Minibinder design against N-(5'-phosphoribosyl)anthranilate isomerase

The target was N-(5'-phosphoribosyl)anthranilate isomerase, with the sequence: MLVKICGLGTAADVEVVAEAGADAMGVVLSGTSPRAVPVELARELVAAAAGALTTVLVVHDLPIDVAVDRAREIGVDVLQLHGYSEADARHAARELPRTWRAASVASGDAVGPHPAVGHLTVGAWGEEVLLLDSHVPGSGEPWDLALLGEPPRGRWLLAGGLSPDNVAAAVAAVRPWGVDVSSGVESTRGVKDHGRIREFVAAALGRSGEQGESGEQGKSGERR

The starting minibinder was: MMTPIERLYDLLKRLYAVMTAQANGDPEADAKAAEIEAEIAALPEEEQQKVKGFIKRNAKWVR

The predicted pose of the binder on its target:
């Protein structure tokens, strides 16, 4: 199972993510995200991760040709696309070795090979991996796993509202190809909490049960 | 006219596709692999090391 930590901003973040045993790291190149980094910093973070982690450049507001150029210049393994058209996603897939596509699952949508939501099929727009974001906005609740129905076939990532507190249960319930976390391992928006990163990776890989043994079922005292 | 980095990434794209085809048992993959290997051998040593690193990082994910 792939474990991805997204929105890294420092070399220390990269070191912790690699040490914790994650598989992939994301850096955000965007004008609107609290997690966005300049191109020069993105290059440094990717170089720090080389050989240890799959590196992912995350974009959502750049013209697709610019995003492709930045992926090459920075030297990432993967370009991850948020909010791009089918034509743009297919363009990136022709130009780069690996592309991932994010899609949102709205309340009431069916997921998987169901004919009504064909764009939620892995590879529908040429991507290698589909990242499904099903976080319920404003609720403070983790993923409502009932929204998934039948999980998609192929390489898909469960994303949105994951944290050390809920990832083990989410993995057990839907058995994704991988998981992605950003804010759920932060102390404040855009700042990673290294202890929470270690907890998240351990929980996602099925190792957290030994660490949180306090006499309760849940991990009391864990936060945002 | 492709720049050196654009040519390297075109090769990496074709390499990843061949690695995936080999993992999936495509009968034409070995012939394509031989063509890619010849292209890699013709690269400057620094770029050959980048390709080696790419293979090492991505081989786990083609299966």
């Amino acid at each position: 199972m792939l474990v991805k930590i997204c929105g890294l901003g420092t070399a220390a973040d990269v070191e912790v993510v690699a040490e914790a045993g994650a598989d992939a790291m994301g850096v955000v190149l965007s004008g609107t995200s609290p997690r966005a980094v300049p191109v020069e910093l993105a290059r440094e973070l990717v170089a720090a991760a080389a050989g240890a982690l799959t590196t992912v450049l995350v974009v959502h507001d750049l013209p697709i040709d610019v995003a492709v150029d930045r992926a090459r210049e920075i030297g990432v393994d993967v370009l991850q696309l948020h909010g791009y058209s089918e034509a743009d996603a297919r363009h990136a897939a022709r130009e780069l070795p690996r592309t991932w596509r994010a899609a949102s699952v709205a309340s009431g949508d069916a997921v998987g090979p169901h004919p009504a939501v064909g764009h939620l099929t892995v590879g529908a727009w040429g991507e290698e991996v589909l990242l499904l974001d099903s976080h319920v906005p404003g609720s403070g609740e983790p993923w409502d796993l009932a929204l998934l129905g039948e999980p998609p076939r192929g390489r898909w990532l469960l994303a949105g509202g994951l944290s050390p507190d809920n990832v083990a249960a989410a993995v057990a319930a839907v058995r994704p190809w991988g998981v992605d976390v950003s804010s759920g391992v932060e102390s404040t928006r855009g700042v990673k909490d290294h202890g929470r990163i270690r907890e998240f990776v351990a929980a996602a890989l099925g190792r957290s049960g030994e660490q949180g043994e306090s006499g309760e079922q849940g991990k009391s005292g864990e936060r945002r | 006219m492709m720049t050196p980095i654009e040519r390297l990434y075109d090769l990496l794209k074709r390499l990843y596709a061949v690695m995936t085809a080999q993992a999936n048992g495509d009968p034409e993959a070995d012939a394509k692999a031989a063509e890619i290997e010849a292209e890699i051998a013709a690269l400057p040593e620094e770029e050959q090391q980048k390709v080696k690193g790419f293979i090492k990082r991505n081989a786990k994910w083609v299966r």

Nothing was tested at the bench, so all structures and effects on binding described here are model predictions.

The first variant, N58R in the binder's third helix, was predicted to bind more weakly than the starting design and was dropped. N58 had made a hydrogen bond to the target's R98. With arginine there, the model could not place the binder reliably. A longer, positive side chain facing another arginine was probably a poor substitute for a small neutral amide.

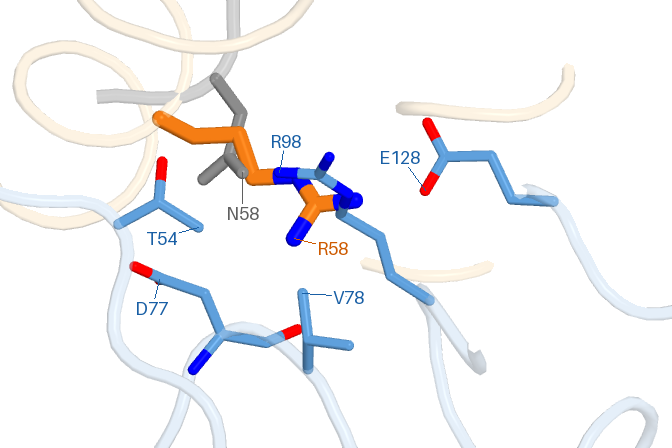
N58R laid onto the earlier pose near T54, D77, R98 and E128, with the old side chain in gray, the new one in orange and target residues in blue. The close-ups each come from a single predicted structure, whose polar contacts are dashed; the text follows the consensus of the predictions, so the two can differ.

K13E, in the first helix, also underperformed the starting design in silico and was set aside. K13 had lain against the target's R94, L96 and P97, whereas the variant had no dependable docking position. Glutamate might seem a natural partner for R94, but it reversed the charge and shortened the hydrocarbon stretch available to cover the leucine and proline. Either could have contributed.

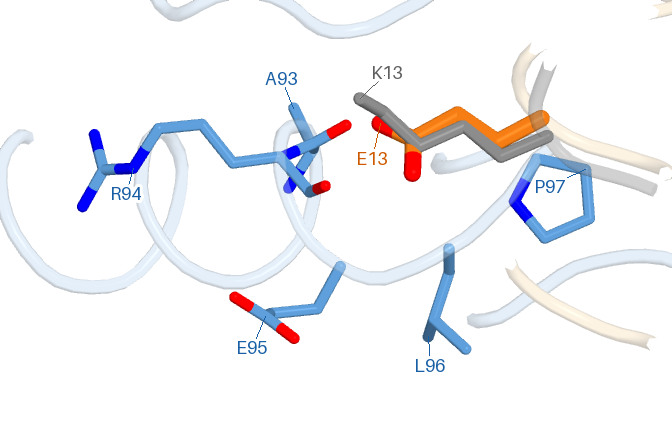
K13E laid onto the earlier pose beside target residues R94, L96 and P97.

With W61N, in the third helix, the modelled interaction got much stronger, and this variant became the best design so far. The tryptophan had rested against the target's L2, D23 and W177 and formed a hydrogen bond to T54. Asparagine kept that bond and a backbone bond to R155, and it also touched and hydrogen-bonded to the target's R98. A compact amide seemed to suit these polar strand residues better than a bulky ring, even though the binder's K60 lost its salt bridge to the target's D23.

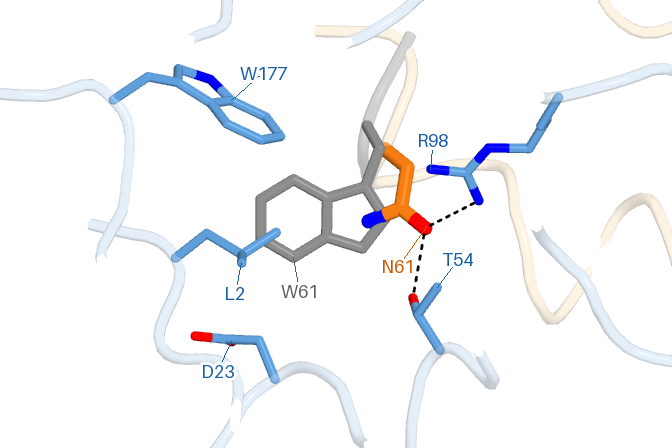
W61N among target residues L2, D23, T54, R98 and W177.

I5R, early in the first helix, left predicted binding about the same and was not kept. I5 had leaned on the target's R72. Arginine did likewise and also reached the target's E73, while the binder's K60 recovered its salt bridge to D23. The position apparently tolerated either a hydrophobic or a long charged side chain, and the added contacts brought no clear benefit.

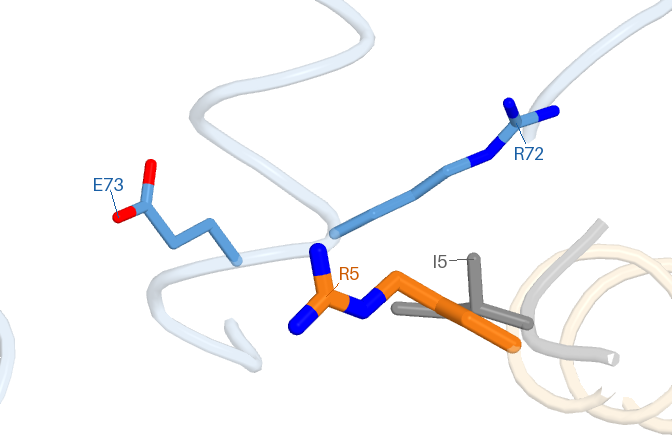
I5R next to target residues R72 and E73.

V62L, at the end of the third helix, came out ahead in the prediction and joined W61N in the best design so far. V62 had made a backbone hydrogen bond to the target's R155, which leucine only grazed, and the binder's N61 lost its own bond to that residue. In exchange, binder residues F54 and N61 gained contact with the target's D77 and L2, respectively, and R57 traded contact with the target's G51 for a hydrogen bond to the A50 backbone. The benefit probably came from how the helix settled.

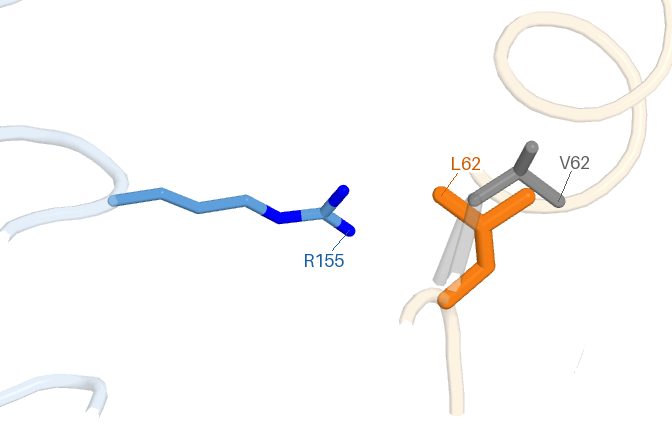
V62L beside the target's R155.

R57A, in the third helix, was expected to hurt binding severely and was discarded. R57 had formed a salt bridge with the target's D77, hydrogen-bonded to the A50 backbone and lain along A50 and L53. Alanine retained a backbone bond to T54 and touched G51, but it had neither the reach nor the charge for the rest. Arginine's long stem and positive tip both appeared useful here.

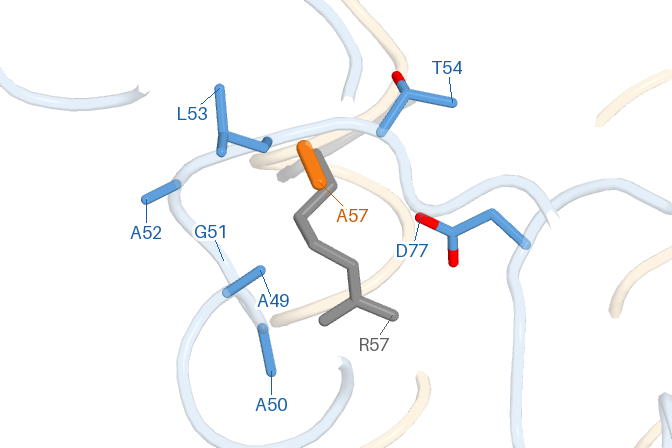
R57A with the target's A49 to T54 stretch and D77.

The variant with Y16F, in the first helix, fell far behind in the prediction and was not carried forward. Y16 had sat against the target's R98 and E128 and hydrogen-bonded to both. Without the hydroxyl, the binder shifted, its F54 lost contact with the target's D77, and F16 merely brushed D165. An aromatic ring alone was evidently insufficient between these charged residues, suggesting that the hydroxyl helped hold the binder in place.

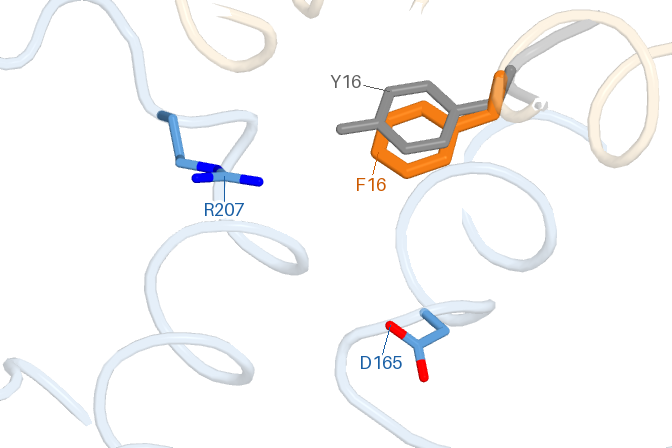
Y16F, with the old binder laid onto the new pose, near target residues D165 and R207.

Q49E, in the third helix, was predicted to bind more tightly and was added to the best design so far. Neither glutamine nor glutamate made lasting contact with the target. The differences appeared in the first helix, where Y9 gained a hydrogen bond to the backbone of the target's V76, and E6 came against the target's R72 while also approaching the like-charged D69. The effect seemed indirect, and the contacts did not reveal how it arose.

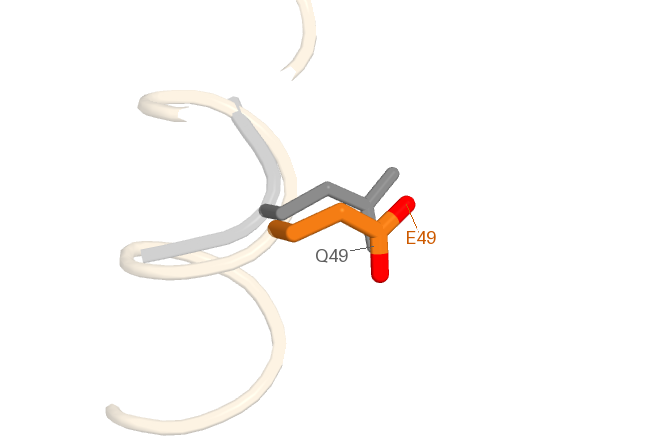
Q49E, with no target residue close enough to be drawn.

Y9Q, in the first helix, made the modelled interaction much weaker and was rejected. The tyrosine had spanned the target's R72, G75, L96 and P97 while bonding to the V76 backbone. Glutamine reached only R72 and P97, and the binder's K13 lost its hydrogen bond to the backbone of the target's R94. A flexible polar side chain apparently could not replace a broad ring that both covered this patch and positioned a hydroxyl.

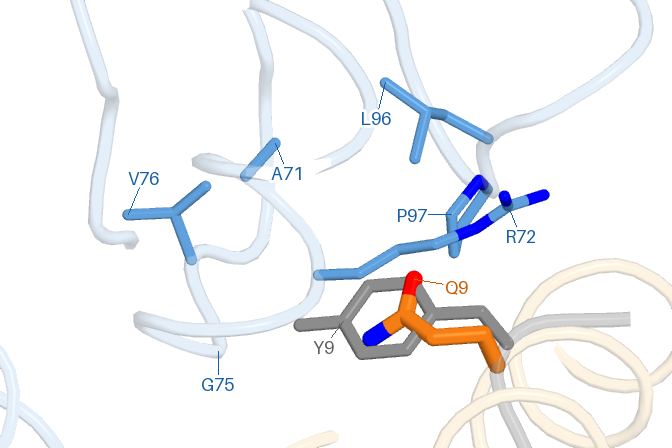
Y9Q among target residues R72, G75, V76, L96 and P97.

N61V underperformed by a wide margin in silico, so asparagine stayed. By this stage N61 nestled against the target's L2, R98 and W177 and hydrogen-bonded to T54 and R98. Valine, with no polar group on its side chain, made only a backbone bond to R155, and the binder's E6 lost its salt bridge to the target's R72. Taken with the earlier tryptophan, this suggested that the site needed hydrogen bonding as well as small size.

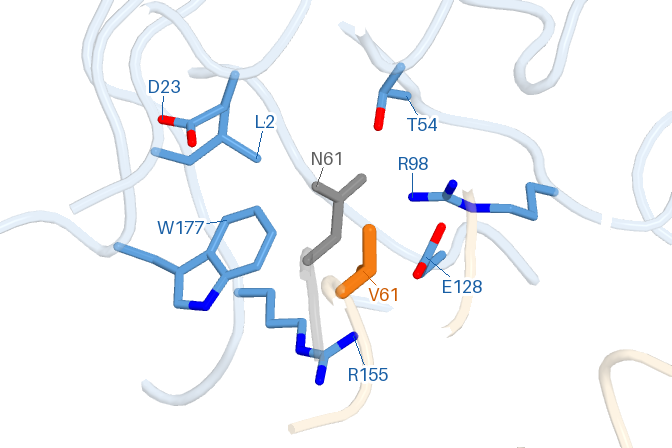
N61V with target residues L2, T54, R98, R155 and W177.

For E6R, in the first helix, predicted binding was much weaker, and the replacement was dropped. E6 had been salt-bridged to the target's R72, though it also lay near the negative D69. Arginine might have paired with D69, but the binder instead adopted a different pose, with R6 bridging to the target's D144. Losing the attraction to R72, and setting a positive charge against it, plausibly disfavored the original arrangement.

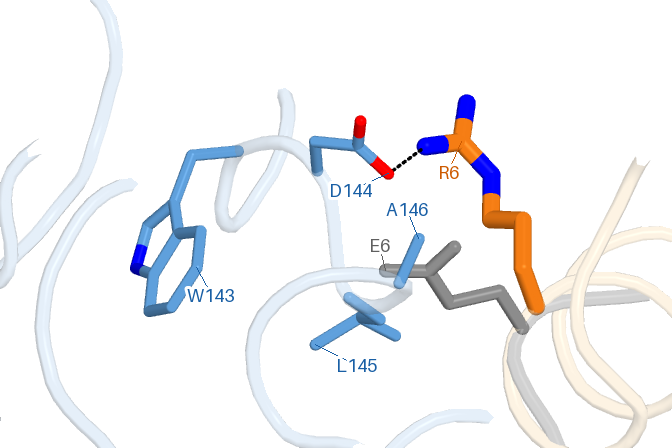
E6R, with the old binder laid onto the new pose, near target residues W143 to A146.

K13R was expected to hurt considerably and was not adopted. Like lysine, arginine bonded to the backbone of the target's R94 and covered L96 and P97, and it added side contact with R94. Elsewhere, the binder's N58 gained a hydrogen bond to the target's D77, but E6 lost its contact and salt bridge with R72. The local contacts did not explain so large a loss. Since glutamate had also fared poorly, lysine's particular shape may have mattered along with its charge.

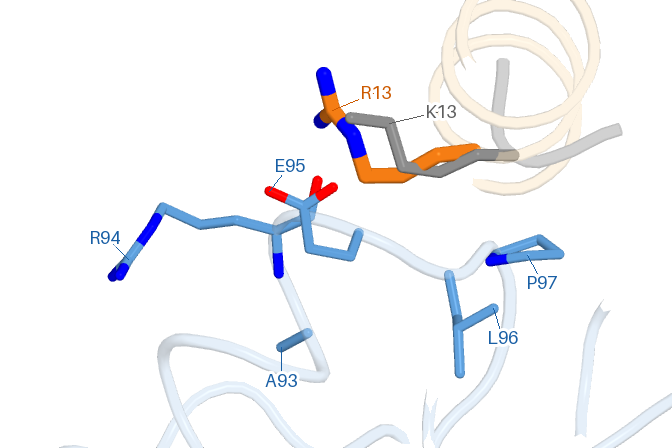
K13R beside target residues R94, L96 and P97.

The E6H variant came out behind the best design so far in the prediction and was set aside. Histidine still touched the target's R72 and formed a hydrogen bond to it, but the salt bridge was gone. Removing the negative charge near the target's D69 did not make up for that. A largely neutral partner for R72 seemed able to preserve the pose, though it served less well than glutamate.

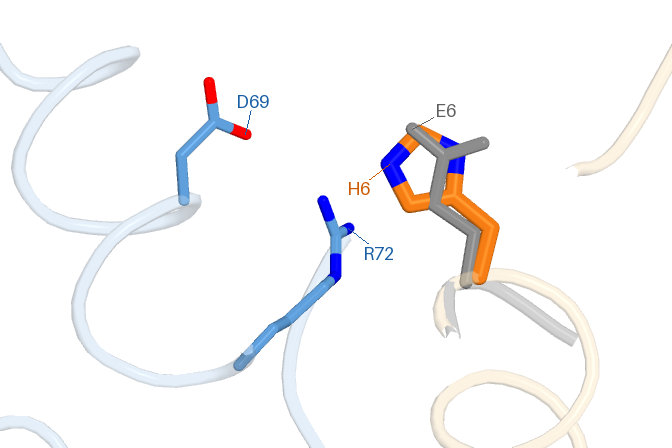
E6H between target residues D69 and R72.

With E6M the modelled interaction weakened sharply, and glutamate was again retained. Methionine offered the target's R72 neither a negative charge nor a good hydrogen-bond partner, and the binder moved to another pose, with M6 against the target's L145 and A146. Across this position, a salt bridge to R72 did best, a hydrogen bond came next, and side chains making neither accompanied a change of pose.

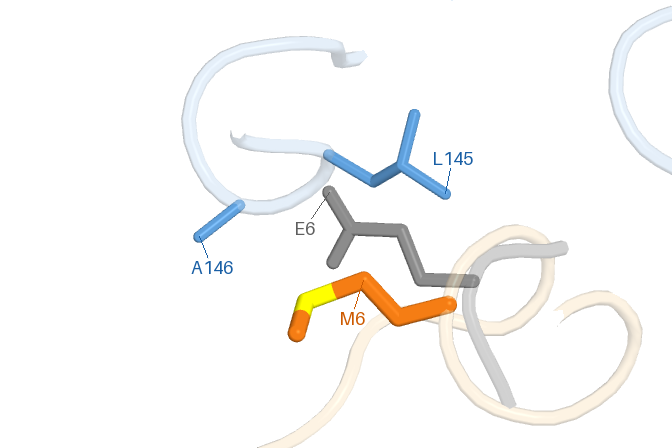
E6M, with the old binder laid onto the new pose, near target residues L145 and A146.

F54R, in the third helix, was predicted to bind far more weakly and was discarded. F54 had rested against the target's D77 and P97. Although arginine could in principle have paired with D77, the model found no trustworthy arrangement for the complex. The flat, nonpolar ring probably suited the proline in a way that a flexible charged side chain did not.

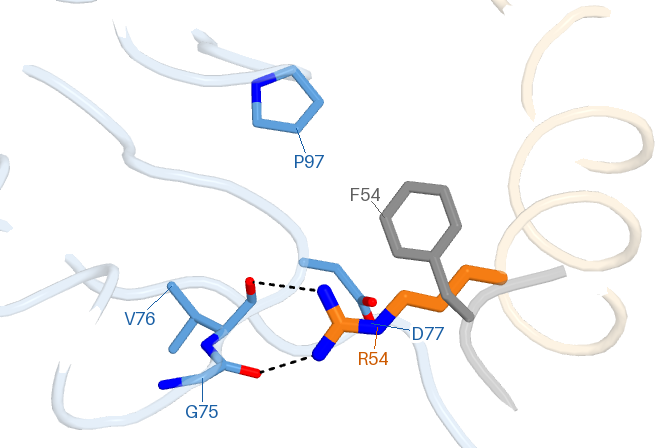
F54R with target residues G75, V76, D77 and P97.

Y9S fell well behind in silico and was not kept. Serine touched and hydrogen-bonded to the target's R72, but it made none of tyrosine's contacts with G75, V76, L96 or P97. The binder's E6 also lost its salt bridge to R72, and K13 lost its bond to the R94 backbone. As with glutamine, polarity without the ring's reach and surface appeared to be inadequate.

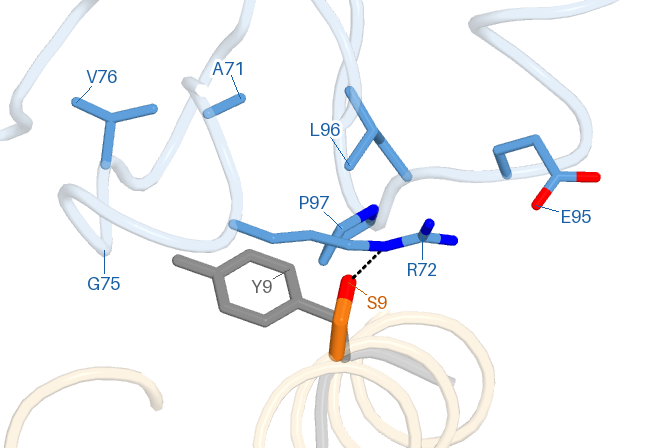
Y9S among target residues R72, G75, V76, L96 and P97.

R57Q was expected to hurt binding greatly and was rejected. The salt bridge to the target's D77 and the contacts with A50, L53 and T54 disappeared as the binder took up a different pose, with Q57 against the target's G206. Both glutamine and alanine lacked arginine's charge and length, which suggested that one or both were needed to anchor this helix.

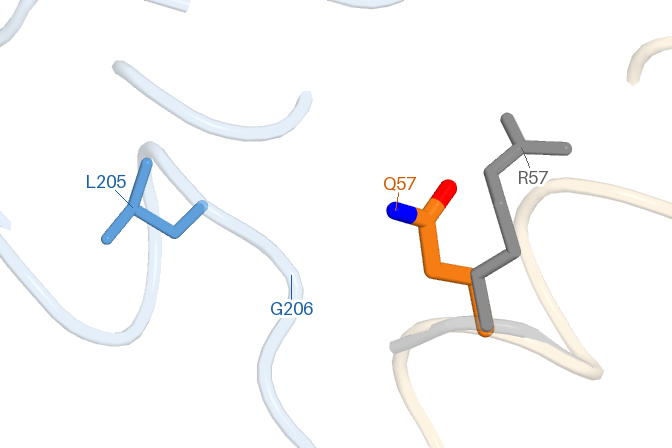
R57Q, with the old binder laid onto the new pose, near target residues L205 and G206.

The best design overall combined Q49E, W61N and V62L. It was predicted to bind much more tightly than the starting design, and its interface was modelled with confidence. Its sequence was: MMTPIERLYDLLKRLYAVMTAQANGDPEADAKAAEIEAEIAALPEEEQEKVKGFIKRNAKNLR

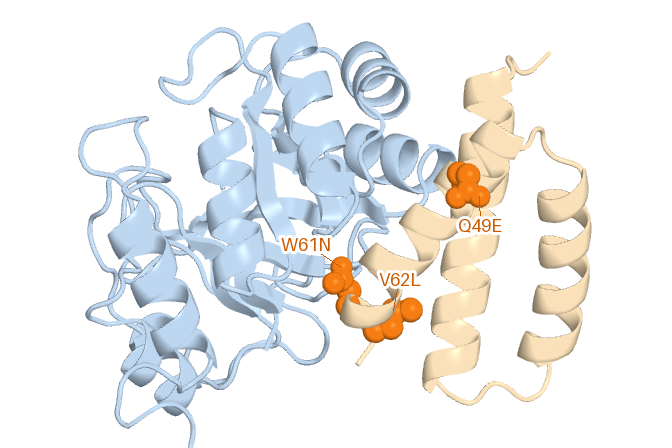
The final complex, with the target in pale blue, the binder in pale orange and the side chains that differ from the start as orange spheres.

The predictions favored a binder whose first and third helices combined ring contacts around the target's P97 with well-placed polar bonds. On the first helix, that meant glutamate at position 6 for the target's R72, tyrosine at 9 to cover the loops and reach the V76 backbone, lysine at 13 along R94, L96 and P97, and tyrosine at 16 to bond with R98 and E128. On the third, it meant phenylalanine at 54 against P97, arginine at 57 for D77 and the A50 backbone, and small amides at 58 and 61 for R98, with the latter also bonding to T54. Glutamate at 49 and leucine at 62 seemed to help indirectly, and position 5 tolerated arginine.

The predictions disfavored shrinking Y9 or R57, removing the charge of E6 or the hydroxyl of Y16, and placing a hydrophobic side chain at 61. They also went against swapping K13 for arginine, and against introducing a charge at 13, 54 or 6 simply because an opposite charge lay nearby on the target.